Substitutions in a minibinder against the Zika virus protease domain

The target is the peptidase S7 domain of the Zika virus genome polyprotein.

Target sequence: SGALWDVPAPKEVKKGETTDGVYRVMTRRLLGSTQVGVGVMQEGVFHTMWHVTKGSALRSGEGRLDPYWGDVKQDLVSYCGPWKLDAAWDGHSEVQLLAVPPGERARNIQTLPGIFKTKDGDIGAVALDYPAGTSGSPILDKCGRVIGLYGNGVVIKNGSYVSAITQGRREEETPVEC

Starting binder sequence: MSSDDGGEVEIERLLPSPNAELYPDVPYETVKSKRITVETPEPGSYENAVAYDEDGEELEAKEARY

Structure prediction before any mutation:
């Protein structure tokens, strides 16, 4: 035979660490490690922007996290469970971006948002420009609640970048699409 | 030499909470940026986006950036 002993046990995939916090998202597709984004772990669920991971499984510690929900149009993805971040900008107060740029320390940037006006309503917008690997950094209200993620926006003609405060909907049931 | 060969995506914990009360060494600053209004027909769609500054002057959107 080709083998002296077959092991019929099913292969188990160990679940990765889900300790609450703010995380860097790293890839080894280039020489060494490169930060491609940021995300927030809350209530056992990892939250980031779709374009950061493109729905790929993640290693966290010695285990794996699998995508649970995502929407390319919203540019959001969650791992291990449905979206858990549910606070919203109040429409008038200053907010804080906890920016985590590649290779740098985190920093808090307080600013007064502008507005993305859409047919479905207004969304807060921050005119703050950080490197692409900063996508997924949390934006917070004065109470420290995450009101959305940074990194989905538009460059206007004067060169400025404006990011929407992109928030998902808690208890979203839509399956992940790739 | 090899690149783009399906490298592993990994996450690394940096801070225990986005609420920075526990991080006295995290720099804090206030940015008084221009408040920009961007009109778009749908969230996350920038194809027909139009931007305006605080004075109401129209600014042409140049490109989406993710």
């Amino acid at each position: 035979s080709g083998a002296l002993w077959d092991v019929p046990a099913p292969k188990e995939v160990k679940k990765g660490e889900t300790t609450d916090g703010v995380y860097r998202v790293m890839t080894r597709r280039l020489l060494g490690s490169t930060q491609v984004g940021v995300g927030v772990m809350q209530e056992g669920v990892f939250h980031t922007m779709w374009h950061v991971t493109k729905g790929s499984a993640l290693r966290s510690g010695e285990g794996r996290l699998d995508p649970y929900w995502g929407d390319v149009k919203q540019d959001l993805v969650s791992y291990c469970g449905p979206w858990k971040l549910d606070a919203a900008w109040d429409g008038h107060s200053e907010v804080q971006l906890l920016a985590v740029p590649p290779g740098e320390r985190a920093r808090n940037i307080q600013t007064l948002p502008g507005i993305f006006k859409t047919k479905d309503g207004d969304i807060g917008a921050v005119a703050l420009d950080y490197p692409a690997g900063t996508s997924g950094s949390p934006i917070l209200d004065k109470c420290g609640r995450v009101i959305g993620l940074y990194g989905n926006g538009v460059v206007i003609k004067n060169g400025s970048y404006v990011s929407a405060i992109t928030q998902g909907r808690r208890e979203e049931e839509t399956p992940v699409e790739c | 030499m090899s690149s783009d060969d399906g490298g592993e995506v990994e996450i690394e914990r940096l801070l225990p909470s986005p609420n920075a009360e526990l991080y006295p060494d995290v720099p804090y600053e206030t940015v008084k940026s221009k408040r920009i209004t961007v009109e778009t027909p749908e969230p996350g769609s920038y194809e027909n986006a139009v931007a305006y500054d605080e004075d109401g002057e129209e600014l042409e959107a140049k490109e989406a950036r993710y």

All structures and effects on binding described here come from computational prediction, not from laboratory measurement.

1. Bottom line on R13M/P43Q: predicted binding is unaffected relative to the starting design, our first template. Methionine keeps the arginine's contacts with target T19 and Y23 but cannot donate its hydrogen bond to the backbone of target D20. In a binder loop, Q43 meets target I123 where proline met T118. The template stays.

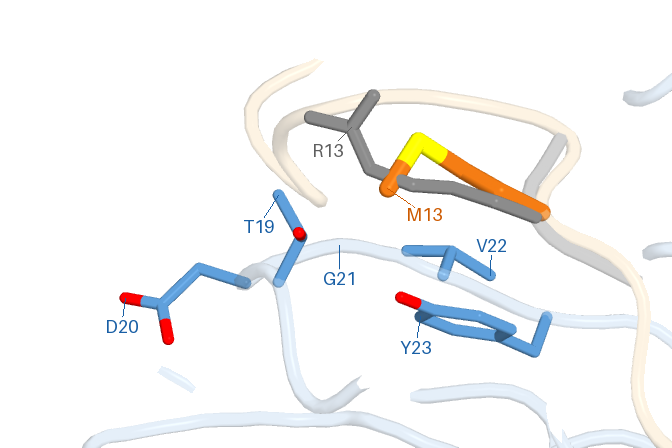
R13M beside target T19, D20 and Y23, with the old side chain gray, the new one orange and target residues blue. Dashes in these pictures mark polar contacts in a single prediction; the description keeps to bonds found in a majority of the models.

2. N19T/V26K/R65L in the binder: predicted to be on par with the template. T19 of the binder still touches target G144, while K26 leaves target R107. Leucine at strand position 65 gives up the salt bridge to target D129 and lies against target H51 and N152, which may compensate. None of these substitutions is kept.

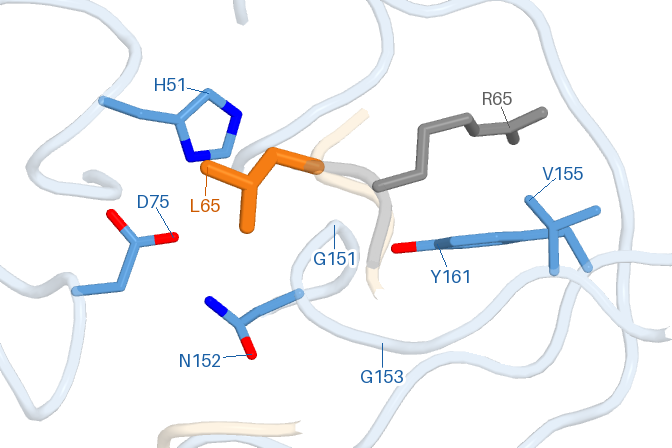
R65L among target H51, D75, N152 and Y161.

3. Y46T/K62F — predicted call: no difference, so the template stands. The smaller T46 still reaches target F116, G153 and V154 but loses the tyrosine's hydrogen bonds to N152. Binder F62 keeps its backbone bond to target V155 while leaving I156 and K157. The retained contacts may matter more than the lost ones.

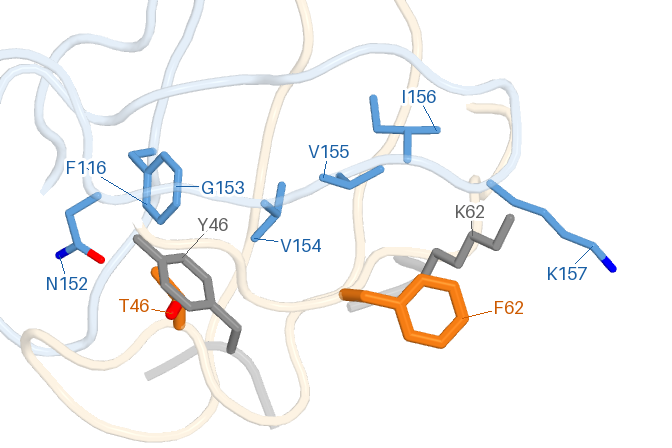
Y46T/K62F with target F116 and the stretch from N152 to K157.

4. As a result of E60Q/R65L, modelled affinity holds. Neutral Q60 loses the salt bridge and backbone bond to target K157. Binder L65 again forfeits the link to target D129, this time settling against I156 and S160. Its different placements suggest that this end of the binder can rearrange. The template is unchanged.

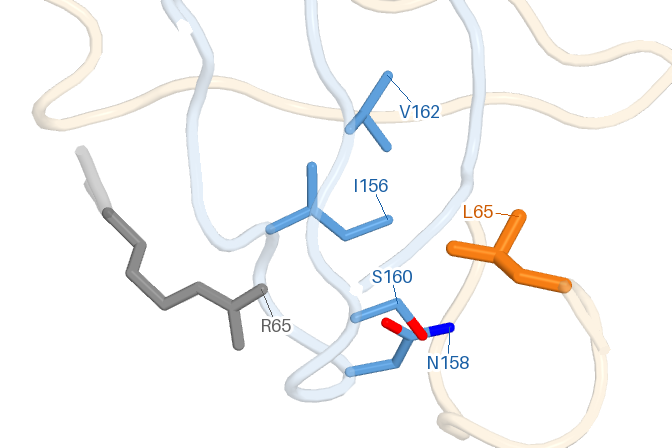
R65L near target I156 and S160, with the old binder laid onto the new pose.

5. Against the target, the V26Y variant is predicted to perform on par with the template. Valine in this binder loop rests on target R107, whereas tyrosine lies against R105 and A106. This looks like an even exchange of neighboring surfaces, and it is not carried forward.

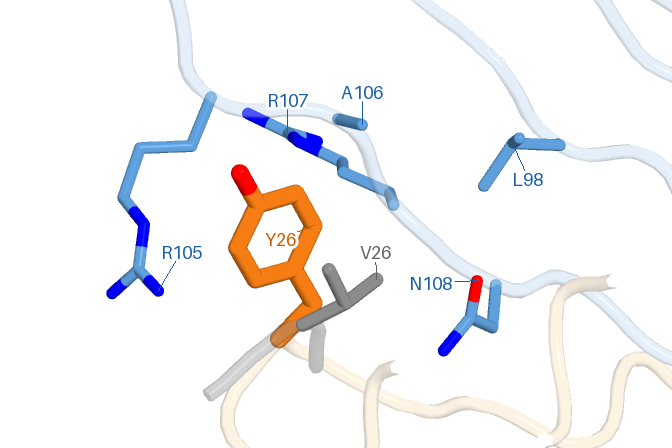
V26Y beside target R105, A106 and R107.

6. Bottom line on V9P/E63A: improved predicted binding, making this the new template. P9 preserves the contact with target L58 and the backbone bond to R59, and its ring may stiffen the binder loop. A63 loses its hold on target V155 and only grazes G153 and V154, while binder G44 gains a backbone hydrogen bond to target N152. Neither substitution can be credited alone, and their own contacts do not explain the gain.

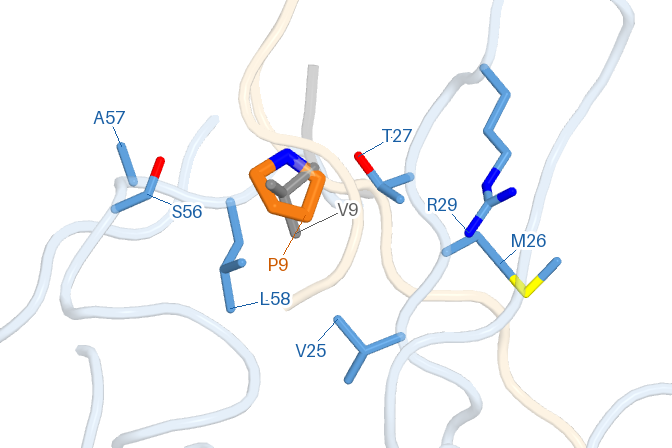
V9P near target M26, A57 and L58.

7. P9L/T40V in the binder: expected to bind on par with the template. Leucine keeps the proline's contacts and also reaches target T27 and T53. V40, similar in shape to threonine, retains the backbone bond to target K117 and the contact with T118. The added packing brings no evident net benefit, so the binder keeps P9 and T40.

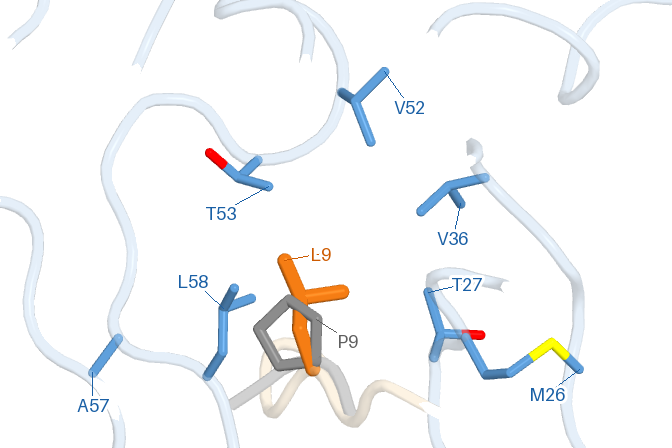
P9L among target T27, T53 and L58.

8. G6P/Y66R — predicted call: slightly better, and the design becomes the template. P6 brushes target T27, R28 and R29, where glycine had no stable contact. At the binder's end, Y66 lay against target V155 and Y161. Arginine keeps the Y161 contact, forms a salt bridge with target D129 and hydrogen bonds to the Y130 backbone. A positive charge plausibly suits this acidic pocket, though P6 may contribute.

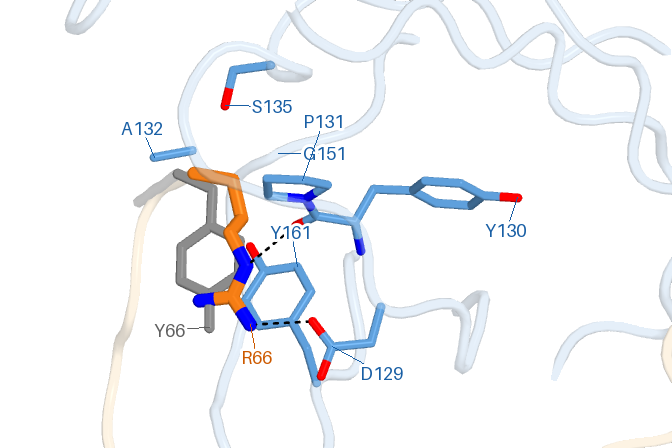
Y66R with target D129, Y130, A132 and Y161.

9. As a result of E10I/T37I, predicted affinity decreases, and the template stays. Binder I10 maintains strand pairing with target M26 but cannot form the glutamate's salt bridges to R28 and R59. I37 touches target K117 just as threonine did. Lost charge pairing is the likelier cause, although the two substitutions are not separated.

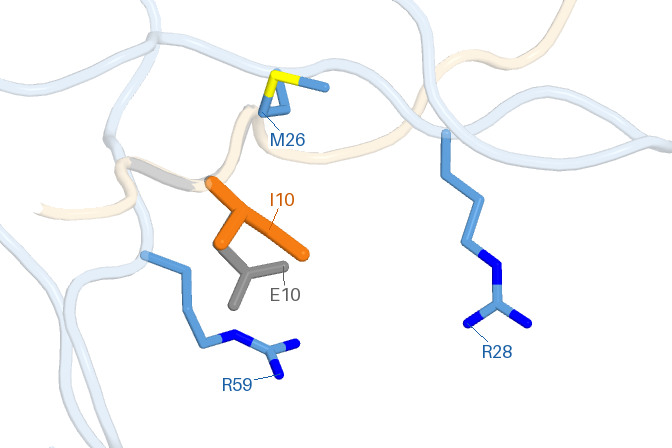
E10I beside target M26, R28 and R59.

10. Against the target, the E8W/R35A variant is predicted to perform worse than the template and is dropped. Tryptophan spreads over target A57, L58, R59 and R64, a surface the glutamate only skimmed. A35 loses the arginine's contact with target L112 and its hydrogen bond to the P113 backbone. Neighboring binder I36 also loses its backbone bond to target I115, so a loosened strand may outweigh the new packing.

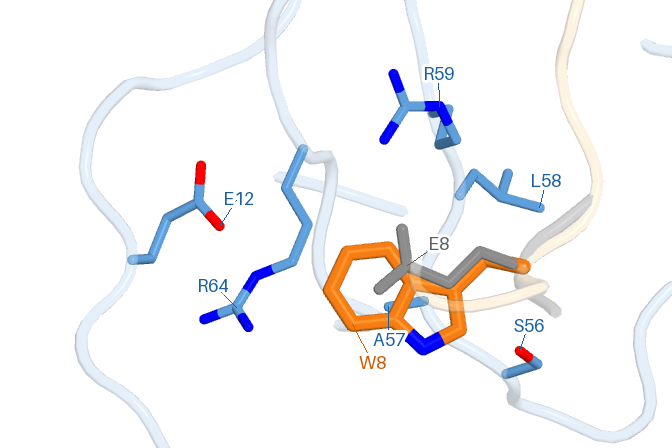
E8W with target A57, L58, R59 and R64.

11. Bottom line on E39W: computed binding is unaffected. Both side chains at this strand position lie against target K117, and the large ring finds no further partner. The glutamate had no salt bridge to lose, which may explain the tolerance. The template keeps E39.

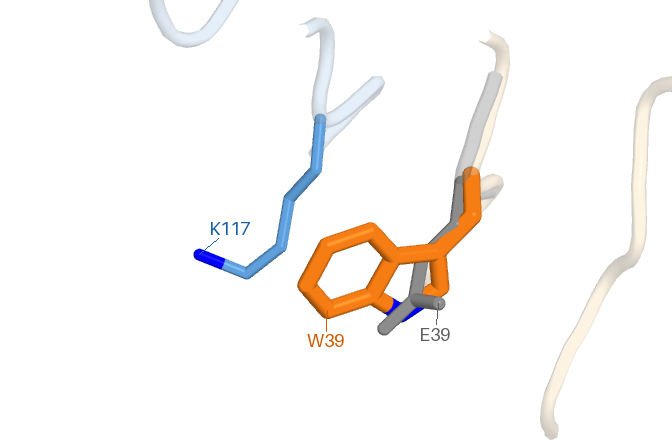
E39W next to target K117.

12. E29H/P41Y/G44H in the binder: predicted to match the template, which is retained. H29 preserves backbone pairing with target N108 and Q110, which needs no particular side chain. Y41 turns a glancing contact with target K119 into packing and a backbone bond. H44 trades a backbone hydrogen bond to target N152 for contact with K73 and Q74. These changes may cancel.

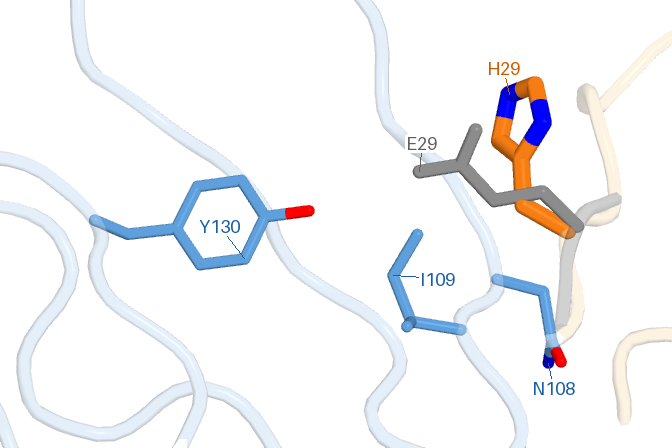
E29H near target N108, I109 and Y130.

13. Y28I — predicted call: no difference. Tyrosine on this binder strand covers target N108 and Q110 and hydrogen bonds to the latter, while isoleucine scarcely reaches N108. The ring appears dispensable, though new contacts elsewhere could mask its loss. The substitution is not adopted.

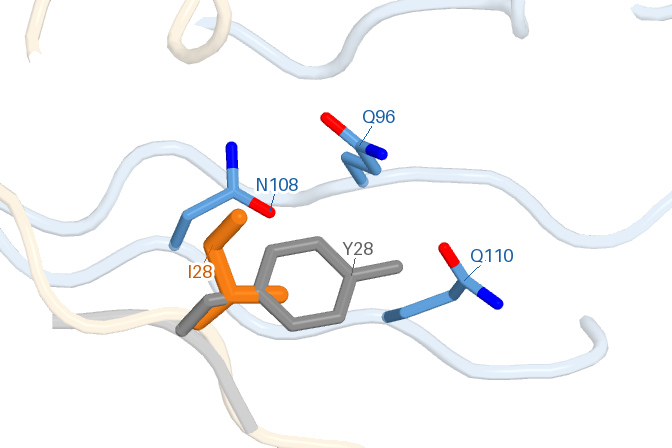
Y28I beside target Q96, N108 and Q110.

14. As a result of P18W, modelled affinity decreases. Proline in this binder loop fits a hydrophobic patch of target V22, P138, L140 and V146. Tryptophan leaves P138 and extends to target V40, L98 and G144, but binder E12, A20 and V26 each lose a target contact. Its bulk may displace the surrounding chain, and P18 stays.

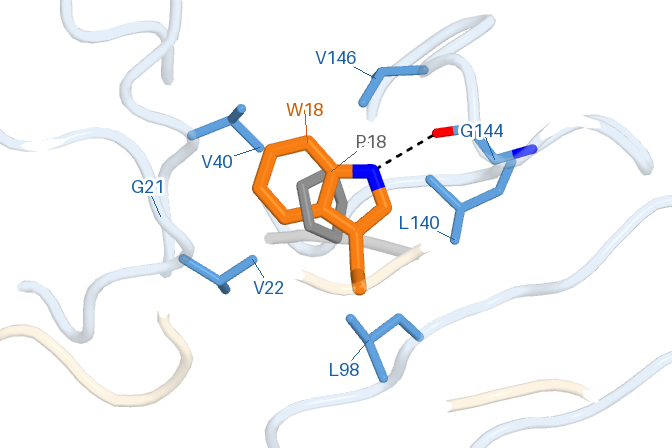
P18W among target V22, L98, L140 and V146.

15. Against the target, the L14A variant is expected to perform on par with the template. Alanine retains the backbone bond to target V22 and the contact with R24 but no longer reaches V100. Strand pairing seems to matter more here than side-chain size. The template keeps L14.

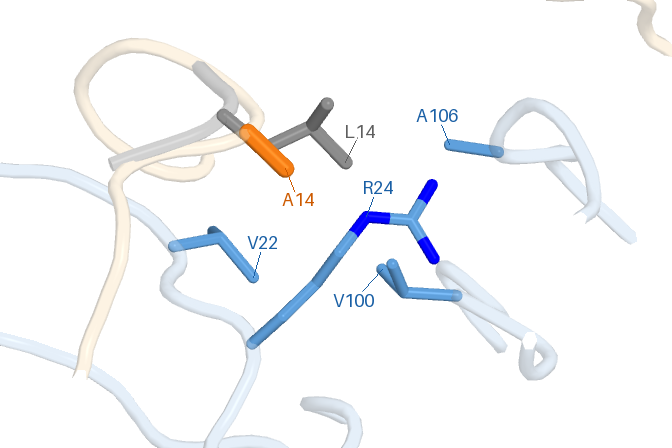
L14A with target V22, R24 and V100.

16. Bottom line on T30R: improved predicted binding, and a new template. Threonine on this binder strand hardly meets target Q110. The longer arginine lies along it and forms a salt bridge with target E94. As the only substitution, T30R earns the credit, probably because it reaches an acidic partner that threonine could not.

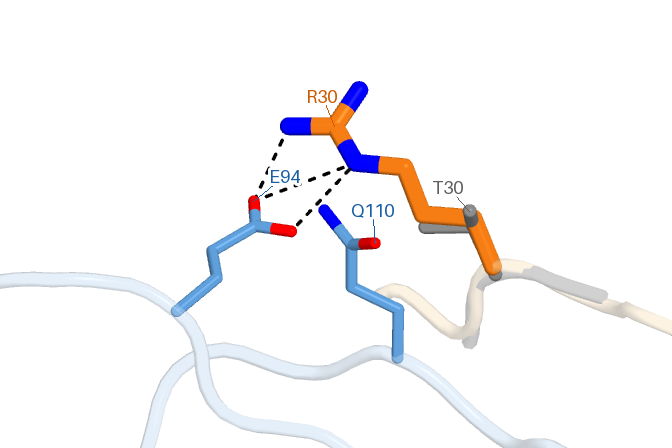
T30R beside target E94 and Q110.

17. R66Y in the binder: predicted to be on par with the template, so R66 remains. Tyrosine replaces the salt bridge to target D129 with a hydrogen bond, stays against Y161 and preserves the backbone's bonds to target G133, S135 and G151. The pocket apparently accepts either residue, which cautions against crediting arginine alone in design 8.

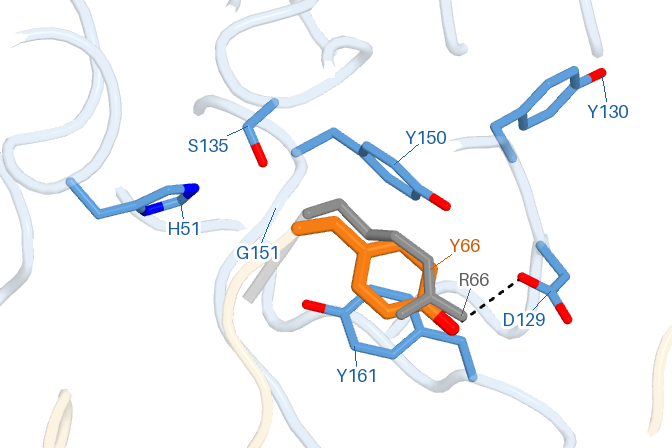
R66Y among target D129, Y130, S135 and Y161.

18. Y28N/P41D/E42D — predicted call: slightly better, and all three are kept. N28 exchanges the tyrosine's contacts for a hydrogen bond to target N108. D41 gains a backbone bond to target K119, and D42 adds a salt bridge to that lysine while keeping the one to target K73. An acidic loop plausibly suits these lysines, but no substitution is tested alone.

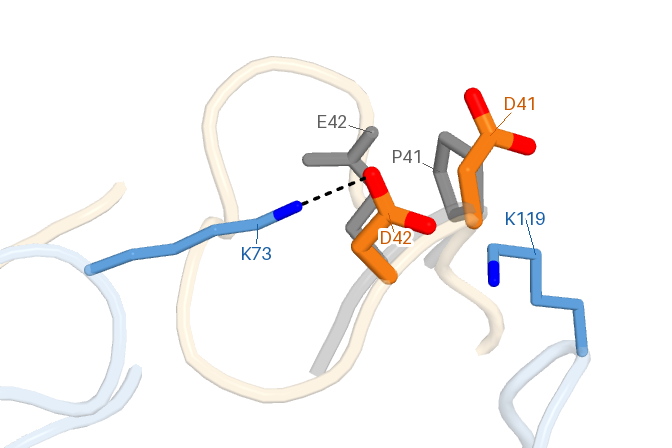
P41D/E42D with target K73 and K119.

Design 18 is the best overall, carrying G6P/V9P/Y28N/T30R/P41D/E42D/E63A/Y66R. It is predicted to bind far better than the starting design, and its interface is modelled with confidence.

Final binder sequence: MSSDDPGEPEIERLLPSPNAELYPDVPNERVKSKRITVETDDPGSYENAVAYDEDGEELEAKAARR

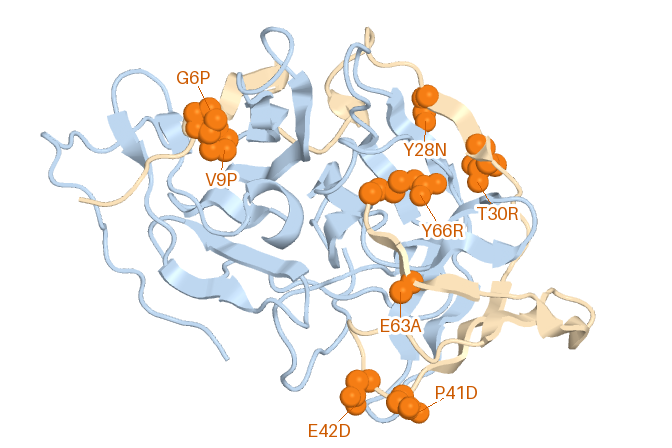
The whole final complex, with the target pale blue, the binder pale orange and side chains that differ from the start as orange spheres.

The predictions favor an extended binder that pairs its backbone with the target's strands. Binder positions 9–15 run along target V22–M26 and R59, positions 27–31 along N108–T111, positions 36–41 along I115–K119, and positions 60–66 along G151–K157. Binder I11, P18, V31, I36, V38 and Y46 supply hydrophobic packing. Of these, only 18 and 46 are varied: compact proline is favored over tryptophan at 18, and threonine appears tolerated at 46.

Around this framework, the predictions favor complementary charges. The clearest case is arginine at binder position 30, facing target E94. Combined substitutions also support glutamate at 10 near target R28 and R59, an acidic residue at 42 between target K73 and K119, and arginine at 35 reaching the target P113 backbone. Position 66 accepts arginine or tyrosine, both long enough to reach target D129, while positions 14, 26, 28 and 39 tolerate the replacements tried.

The changes to avoid, by these predictions, are bulk at binder position 18 and, less certainly, removal of the charged side chains at 10 and 35. A larger side chain that covers more of the target can still lower predicted affinity when contacts elsewhere are lost.